Researcher: The target is a DUF234 domain-containing protein from Halobacteria, possibly one domain of it. Target sequence: RYGLNEPLFRFWFRYVYGQENKLAQLGDDAFEELIAPSFSDYMGQMFEIVCQNALPSLIPKTYHGIGYWWYKHHELDVVGLASDGTLVAGECKYTTRKMNEGDLADLERSAAQVDWTPPEGGKPTYHYCCFARSGFSDGLQAVAEERSDVSLFTPNDIVKE
The binder is a 71-residue minibinder. Starting sequence: MSREEILREAEVAVEAMLKYLKKNGKLDEFGSEDVKIFLYGLAKTVFGVDDDEEIQEMWKEVKKIFKRFKA

The two are predicted to dock like this:
């Protein structure tokens, strides 16, 4: 019913659109006026964009589309639709808290709601990505070591030194 | 914009962000990785720089600003 191109229209870009030319001429007053009131939200949005852009390098595949997906009460911060029939689904957390097994479970439930038929037909294969500023619980790390369909990334993995 | 102009604007933006964080007692909550995320996001969304290697070159100059604020 929904493809990735359609979820991109639901992606909230309106906050950044009105400010992109003013940000190019930033000074103290412009930053204080435009960004500072919701700085944590701004950083969260930047993190999601950076993660989406990094996906082809982090999970090398040929993607038909990469973006944000939302439907009803489900959302995916990152969705990559790969030509090999894999749906790559990602959750981004730009907080001081570690991502845990519950976050992965929520991600899995949301990914299952995406109505996508792979190019060859049938059902998608799933790969789950967790992107966390502050890392991962011991439990989630153990899951990723055991499961080949789970990948964990921190900012050092996402933006190269 | 030229690459030199983009770098200068990026440095201004990062300095403004760091001044804000310092003024509000939040600078210690931010590491170099957070400043890199800010730079990458700004470069891609505002300046239209898509080449990660080009942004990495900008980062070499921008992190000098970050180190100065932490000194």
């Amino acid at each position: 019913r929904y493809g990735l191109n359609e979820p991109l229209f639901r992606f909230w870009f309106r906050y950044v659109y009105g400010q992109e030319n003013k940000l190019a001429q930033l000074g103290d007053d412009a930053f204080e006026e435009l960004i500072a009131p919701s700085f944590s939200d701004y950083m969260g949005q930047m993190f999601e964009i950076v993660c989406q852009n990094a996906l082809p390098s982090l999970i090398p595949k040929t993607y038909h589309g990469i973006g944000y997906w939302w439907y009803k009460h489900h959302e995916l911060d990152v969705v990559g639709l790969a030509s090999d029939g894999t749906l790559v689904a990602g959750e981004c957390k730009y907080t001081t808290r570690k991502m845990n097994e519950g976050d992965l479970a929520d991600l899995e439930r949301s990914a299952a709601q995406v109505d996508w038929t792979p190019p060859e037909g049938g059902k998608p294969t799933y790969h789950y990505c967790c992107f966390a500023r502050s890392g991962f619980s011991d439990g989630l790390q153990a899951v990723a070591e055991e499961r080949s369909d789970v990948s964990l990334f921190t900012p050092n993995d996402i933006v190269k030194e | 914009m030229s690459r030199e102009e983009i770098l200068r604007e990026a440095e201004v933006a990062v300095e403004a962000m760091l001044k804000y964080l310092k003024k509000n007692g939040k600078l210690d909550e931010f590491g170099s990785e957070d400043v890199k995320i800010f730079l990458y996001g700004l470069a891609k969304t505002v300046f239209g720089v898509d080449d990660d290697e080009e942004i990495q070159e900008m980062w070499k100059e921008v992190k000098k600003i970050f180190k100065r604020f932490k000194a």
Modeller: Every structure here, and every change in binding, is computed by a structure prediction model; nothing is measured.

Researcher: The first variant joins A16M and F30A. Binder A16, on helix 1, lies against target F31, and binder F30, in the loop after that helix, lies against target F39. What do these replacements do?

Modeller: The variant is predicted to bind worse, so the starting design remains the incumbent. M16 still meets target F31, but A30 reaches nothing steadily. The pose shifts, with binder K23 gaining target E32 and binder I37 losing target P155. The small alanine probably leaves target F39 poorly covered, though the pair can't be separated.

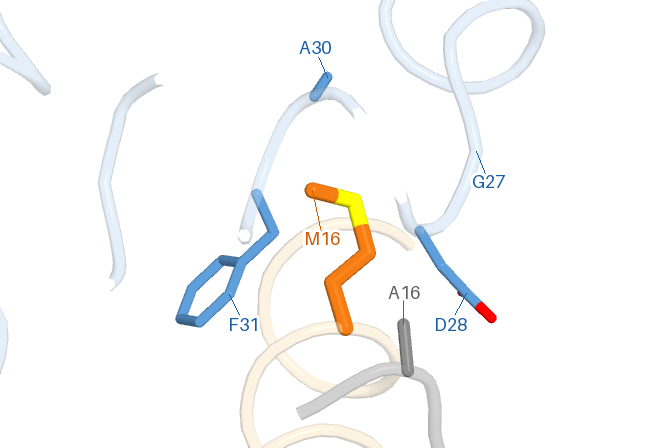
A16M beside target F31, with the old side chain in gray, the new one in orange and the target's residues in blue. Each close-up shows one of several predicted models, with close polar atoms joined by dashes; the discussion ignores those that don't recur across predictions.

Researcher: Next, A13F with E33L. Binder A13, on helix 1, has no steady contact. Binder E33, on helix 2, touches target P155 and N156 and hydrogen-bonds to N156.

Modeller: This variant is far more likely to bind, by the model, and becomes the incumbent with both replacements. F13 now lies against target A30, F31 and I35. L33 gives up the hydrogen bond but keeps P155 and N156 and adds target E161. The likely gain is greasy surface on a largely nonpolar patch, and the two replacements share the credit.

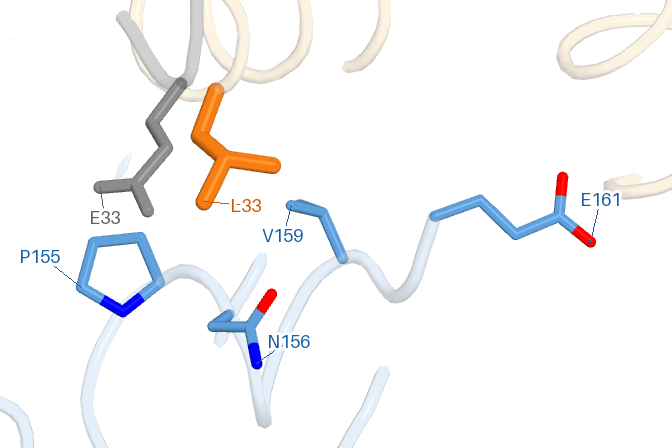
E33L beside target P155, N156 and E161.

Researcher: From that incumbent, D34E plus Y40E, both on helix 2. Binder D34 hydrogen-bonds to target Y94 and forms a salt bridge with target R133, while binder Y40 rests on target V50.

Modeller: It is predicted to bind far worse, and the incumbent stays. The model finds no pose it trusts, so there are no new contacts to read. E34 keeps the negative charge on a longer side chain, and E40 brings a charge to a spot beside a valine. Either could be at fault.

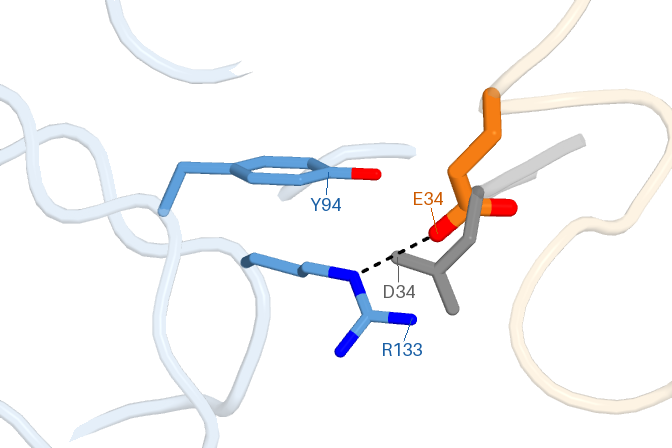
D34E near target Y94 and R133, the old partners of D34.

Researcher: Then Y20L with K44E. Binder Y20, on helix 1, sits against target F31, A36 and F39. Binder K44, on helix 2, touches and hydrogen-bonds to target N53.

Modeller: By the model, this variant is far less likely to bind, and it is not carried forward. L20 keeps F31 and picks up target E32, but loses A36 and F39. E44 holds both of its contacts with N53. The pose also shifts, and binder F13, L33 and F38 each lose a contact. Leucine is smaller than tyrosine and has no ring, which may be why it covers less here.

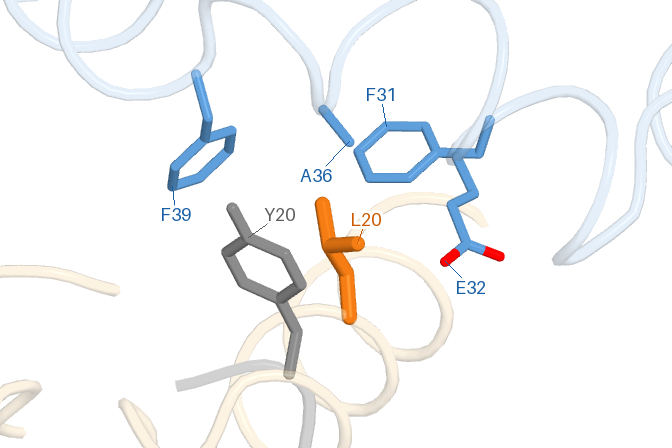
Y20L among target F31, E32, A36 and F39.

Researcher: What about M17D and L33F? Binder M17, on helix 1, lies against target F31 and F39, and binder L33 against P155, N156 and E161.

Modeller: The model expects far worse binding, so the incumbent holds. D17 has no steady contact, and a charged side chain is a poor match for two phenylalanines. F33 turns to target F47, Y94, R133 and P155, leaving N156 and E161. Binder Y20 also loses F39, and binder I37 loses P155. The shares of the two replacements remain unknown.

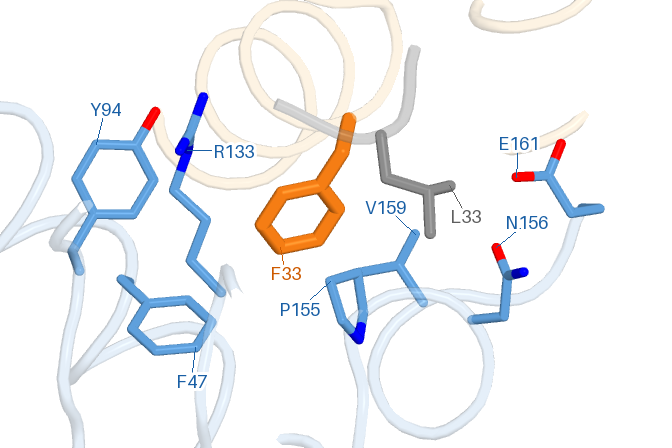
L33F near target F47, Y94, R133 and P155.

Researcher: Y20L comes up again, this time with Q56N. Binder Q56, on helix 3, only grazes target E161.

Modeller: Again the variant is predicted to bind far worse, and the incumbent is unchanged. L20 touches target F31 and I35, without A36 or F39. N56 merely grazes target K160. The pose shifts, and binder A16 and M17 both come away from F31. Y20L has now appeared with two different partners and a large predicted loss each time, which points towards a need for the tyrosine without proving it.

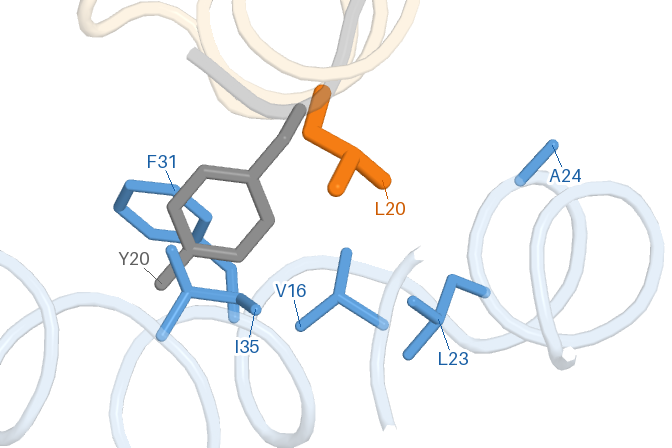
Y20L near target F31 and I35, with the old binder laid onto the new pose.

Researcher: F13L with F38Q, then. Binder F13 sits against target A30, F31 and I35. Binder F38, on helix 2, sits among target F31, F39, Y42 and M43.

Modeller: This one is far less likely to bind, by the model, and is dropped. L13 has only slight contact with target L23 and F31. Q38 keeps M43 and gains M46, but loses both phenylalanines and Y42. Glutamine is polar and has no ring, so it probably suits that aromatic group poorly. With two phenylalanines replaced at once, the loss can't be divided.

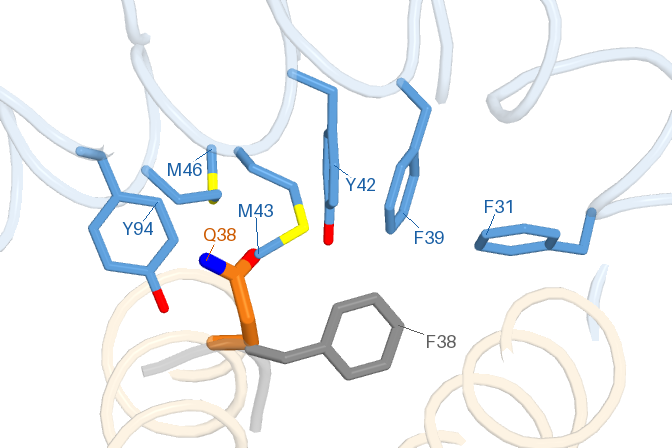
F38Q among target F31, F39, Y42, M43 and M46.

Researcher: And F13I with I37D? Binder I37, on helix 2, touches target M46, F47, P155 and V159.

Modeller: Predicted binding is far worse, and the incumbent stands. The model settles on no reliable pose, so contacts can't show what failed. A reasonable inference is that D37 would put a charge into a nonpolar pocket. I13 is also smaller than the phenylalanine it replaces, so it may contribute.

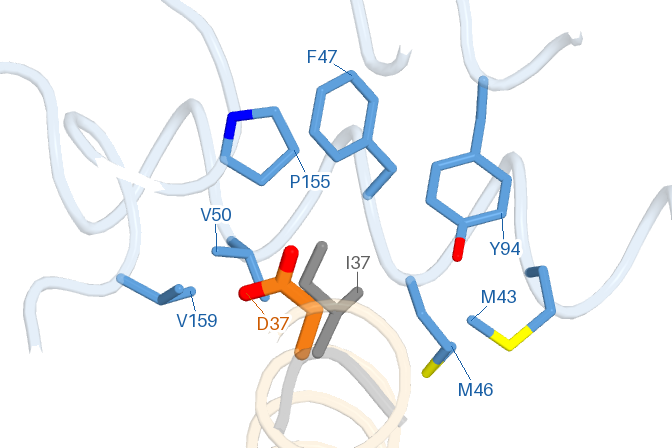
I37D near target M46, F47, P155 and V159, with the variant laid onto the earlier design's pose.

Researcher: The next variant has F38L and W59S. Binder W59, on helix 3, makes only slight contact with target E161.

Modeller: The model rates it far less likely to bind, so nothing is carried forward. L38 keeps target Y42 and M43 but loses F31 and F39, and S59 touches nothing steadily. The pose shifts, taking binder A16 off F31 and Y20 off F39, while binder F13 gains target W12. Leucine is nonpolar but lacks the ring, which may matter beside so many aromatic residues.

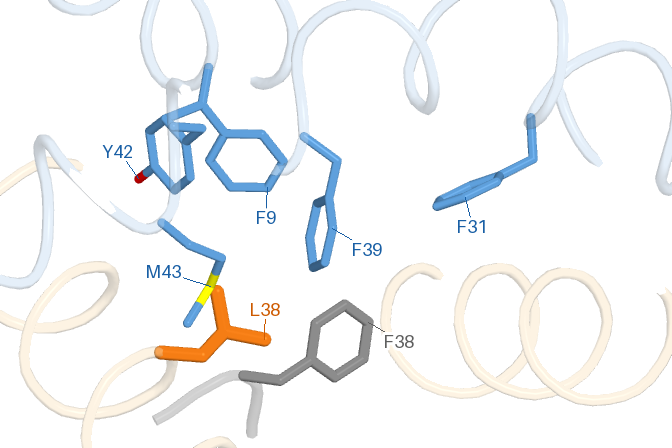
F38L among target F31, F39, Y42 and M43.

Researcher: K36I with D50S. Binder K36, on helix 2, hydrogen-bonds to the backbone of target V159 and K160 and lies against V159. Binder D50, in the loop after helix 2, has no steady contact.

Modeller: The variant is predicted to bind worse, and the incumbent keeps its place. I36 still covers V159 and adds target E161, but isoleucine's side chain can't hydrogen-bond, so both backbone links go. S50 is as idle as D50 was. Binder Y20 also trades F39 for E32. The lost hydrogen bonds are a plausible cause, not an isolated one.

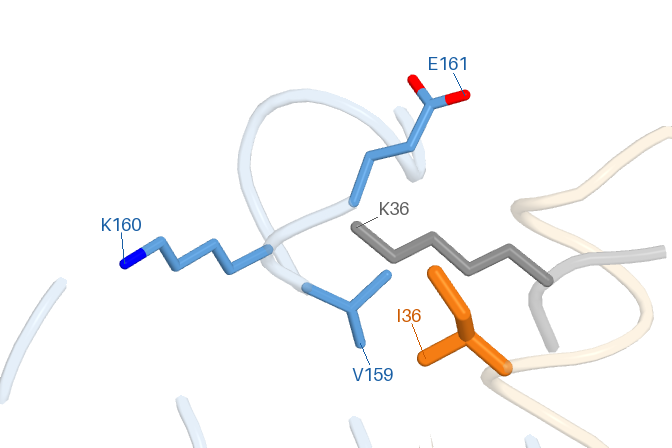
K36I beside target V159, K160 and E161.

Researcher: A16R joined to D52S? Binder A16 touches target F31, and binder D52, at helix 3, hydrogen-bonds to target N53.

Modeller: It is less likely to bind, by the model, and the incumbent remains. R16 gains a good deal locally, with a hydrogen bond to the backbone of target L23 and contact with A24, G27 and F31. S52 loses its link to N53. Elsewhere, binder Y20 leaves F39 and F38 leaves F31. Perhaps the bulky arginine costs more than it brings, but D52S may share the blame.

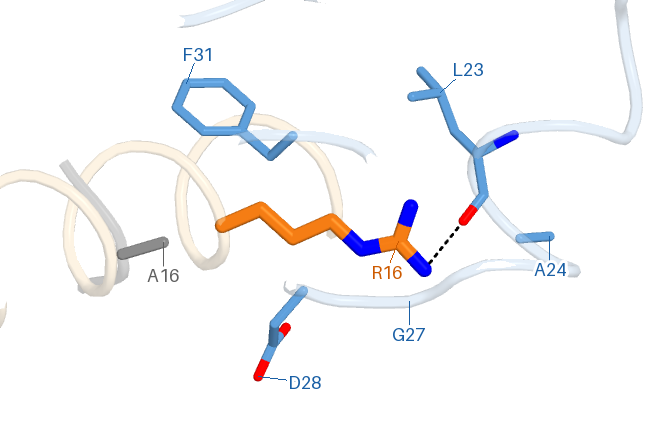
A16R near target L23, A24, G27 and F31.

Researcher: V12I and F30W are both modest changes in character. Binder V12, on helix 1, just reaches target D28, and binder F30 lies against target F39 and M43.

Modeller: Even so, the model predicts far worse binding, and the incumbent is kept. W30 holds both F39 and M43, I12 loses only a slight contact, and binder I37 even gains target Y94. The pose shifts, but the contacts don't explain so large a drop.

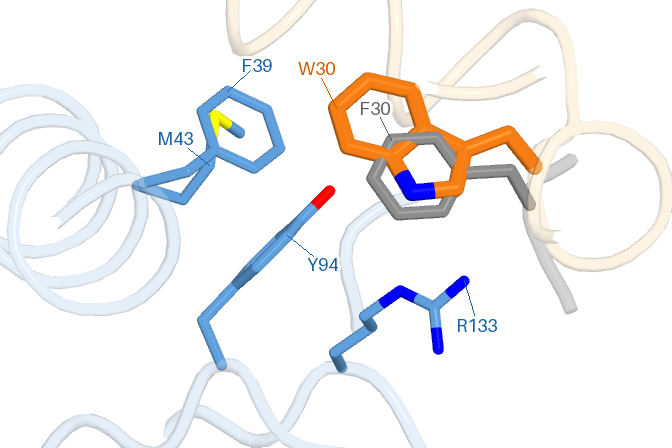
F30W beside target F39 and M43.

Researcher: F38Y keeps the ring at 38, and it comes with Q56E. Binder F38 still has target F31, F39, Y42 and M43, and Q56 grazes E161.

Modeller: This variant is predicted to bind worse, so the incumbent is unchanged. Y38 stays with Y42 and M43 but loses F31 and F39. E56 has no steady contact, while binder I37 gains Y94 and Y40 gains V159. Tyrosine's added hydroxyl may be unwelcome in this greasy setting, though Q56E came along with it.

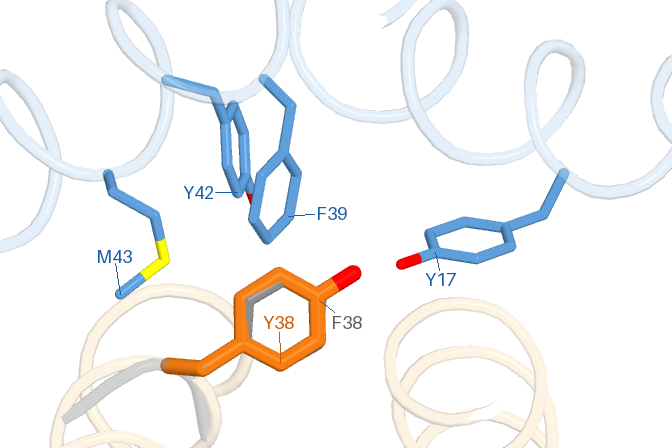
F38Y near target F39, Y42 and M43, with the old binder laid onto the new pose.

Researcher: Now K44I with V46K, both towards the end of helix 2. Binder K44 touches and hydrogen-bonds to target N53, and binder V46 lies against target F11.

Modeller: The variant is more likely to bind, by the model, and is the new incumbent, now carrying A13F, E33L, K44I and V46K. I44 gives up the hydrogen bond but covers target I49, V50 and N53. K46 leaves F11 and only brushes target E20. Binder D50 gains a backbone hydrogen bond to N53, and F13 loses I35. Isoleucine's nonpolar match to I49 and V50 is a likely help, but V46K is not separated from it.

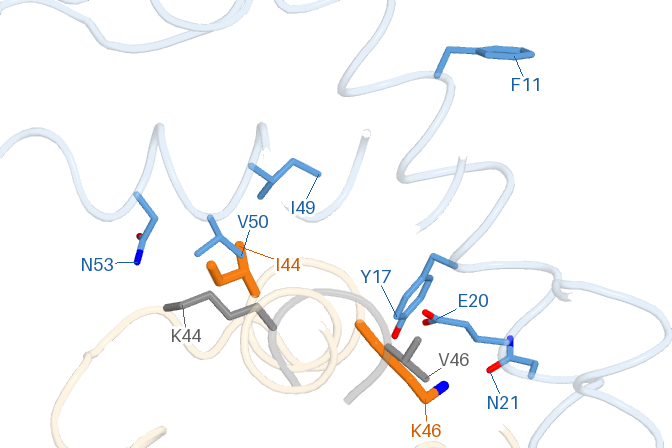
K44I and V46K near target F11, E20, I49, V50 and N53.

Researcher: On this new incumbent, D34I plus Y40Q. Binder D34 still pairs with target Y94 and R133, and binder Y40 covers target V50 and V159.

Modeller: Predicted binding is far worse, and the incumbent stays. As with D34E plus Y40E, no trustworthy pose emerges. I34 can form neither the salt bridge nor the hydrogen bond, which may well be costly. But Q40 also replaces an aromatic side chain with a polar one, so the cause is still shared.

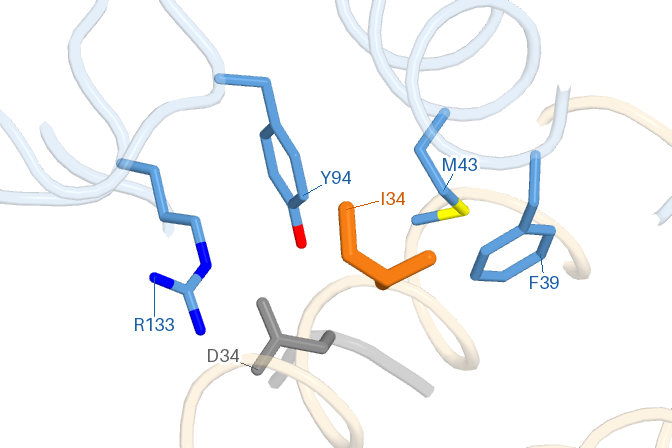
D34I near target Y94 and R133, with the variant laid onto the earlier design's pose.

Researcher: F38I with G41A? Binder F38 has the same four target neighbors, and G41, one helix turn along, skims target M46 and V50.

Modeller: The model has it less likely to bind, and it is not adopted. I38 keeps only M43. A41 settles against M46, and binder F13 gains F31 and Y42, but binder A16 loses F31 and K36 loses its hydrogen bond to the backbone of V159. The smaller, ringless isoleucine probably fills the aromatic site less well.

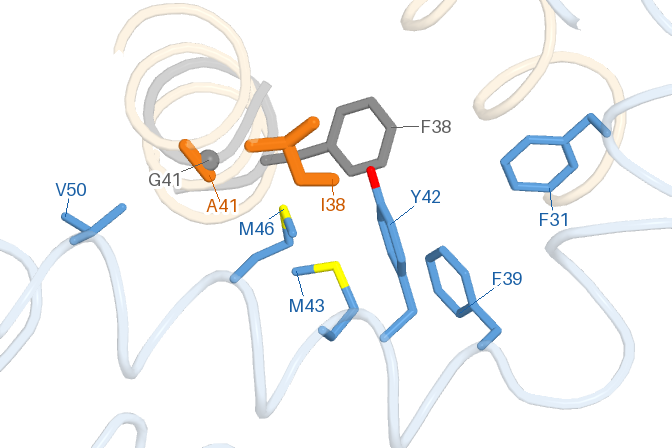
F38I and G41A among target F31, F39, Y42, M43 and M46.

Researcher: E29D with D34S. Binder E29, in the loop before helix 2, makes a backbone hydrogen bond to target R133, and D34 holds Y94 and R133.

Modeller: This variant is predicted to bind far worse, leaving the incumbent in place. D29 keeps the backbone hydrogen bond. S34 keeps the one to Y94, but without a charge it loses the salt bridge with R133. Binder I37 also drops M43 and Y94, and F38 drops F31. The missing salt bridge is the clearest local loss, though E29D can't be ruled out.

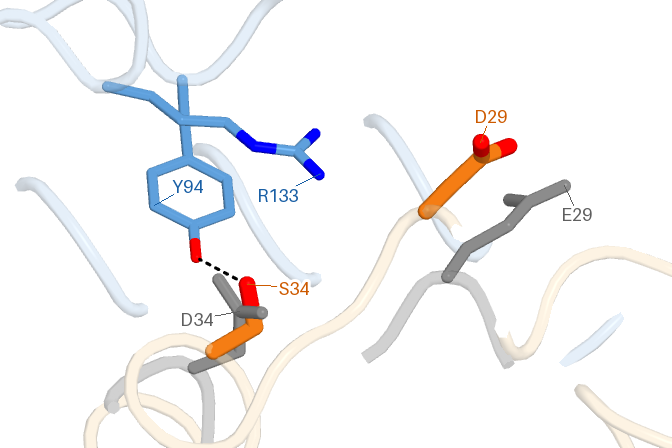
D34S and E29D near target Y94 and R133.

Researcher: So which design ends up as the overall best?

Modeller: The one with A13F, E33L, K44I and V46K, which the model considers far more likely to bind than the starting design. Final sequence: MSREEILREAEVFVEAMLKYLKKNGKLDEFGSLDVKIFLYGLAITKFGVDDDEEIQEMWKEVKKIFKRFKA

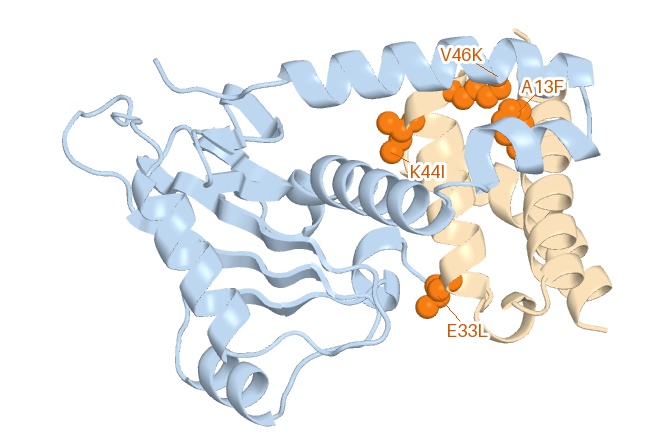
The whole final complex, with the target in pale blue, the binder in pale orange and the side chains that differ from the start as orange spheres.

Researcher: What does this target want from a binder?

Modeller: The predictions favor a greasy, aromatic face with a few well-placed polar contacts. At 38, phenylalanine is the best supported choice: Q, L, Y and I are all predicted to do worse, each alongside another replacement, and all lose target F31 and F39. Tyrosine at 20 looks similarly important, since leucine fails in both predictions. Phenylalanine at 13, leucine at 33 and isoleucine at 44 belong to the best design, but each arrived with a partner, so their separate worth is unknown.

Position 34 favors aspartate, facing target Y94 and R133. E, I and S there all come with large predicted losses, so a negative charge alone may not be enough. K36 seems worth keeping for its hydrogen bonds to the target's backbone. Polar or charged side chains at 17, 37 and 40 are best avoided, with the caution that each was tried only in company. At 16, neither M nor R improves on alanine, and at 30, neither A nor W improves on phenylalanine. The tryptophan result is a reminder that keeping the contacts does not guarantee a good prediction.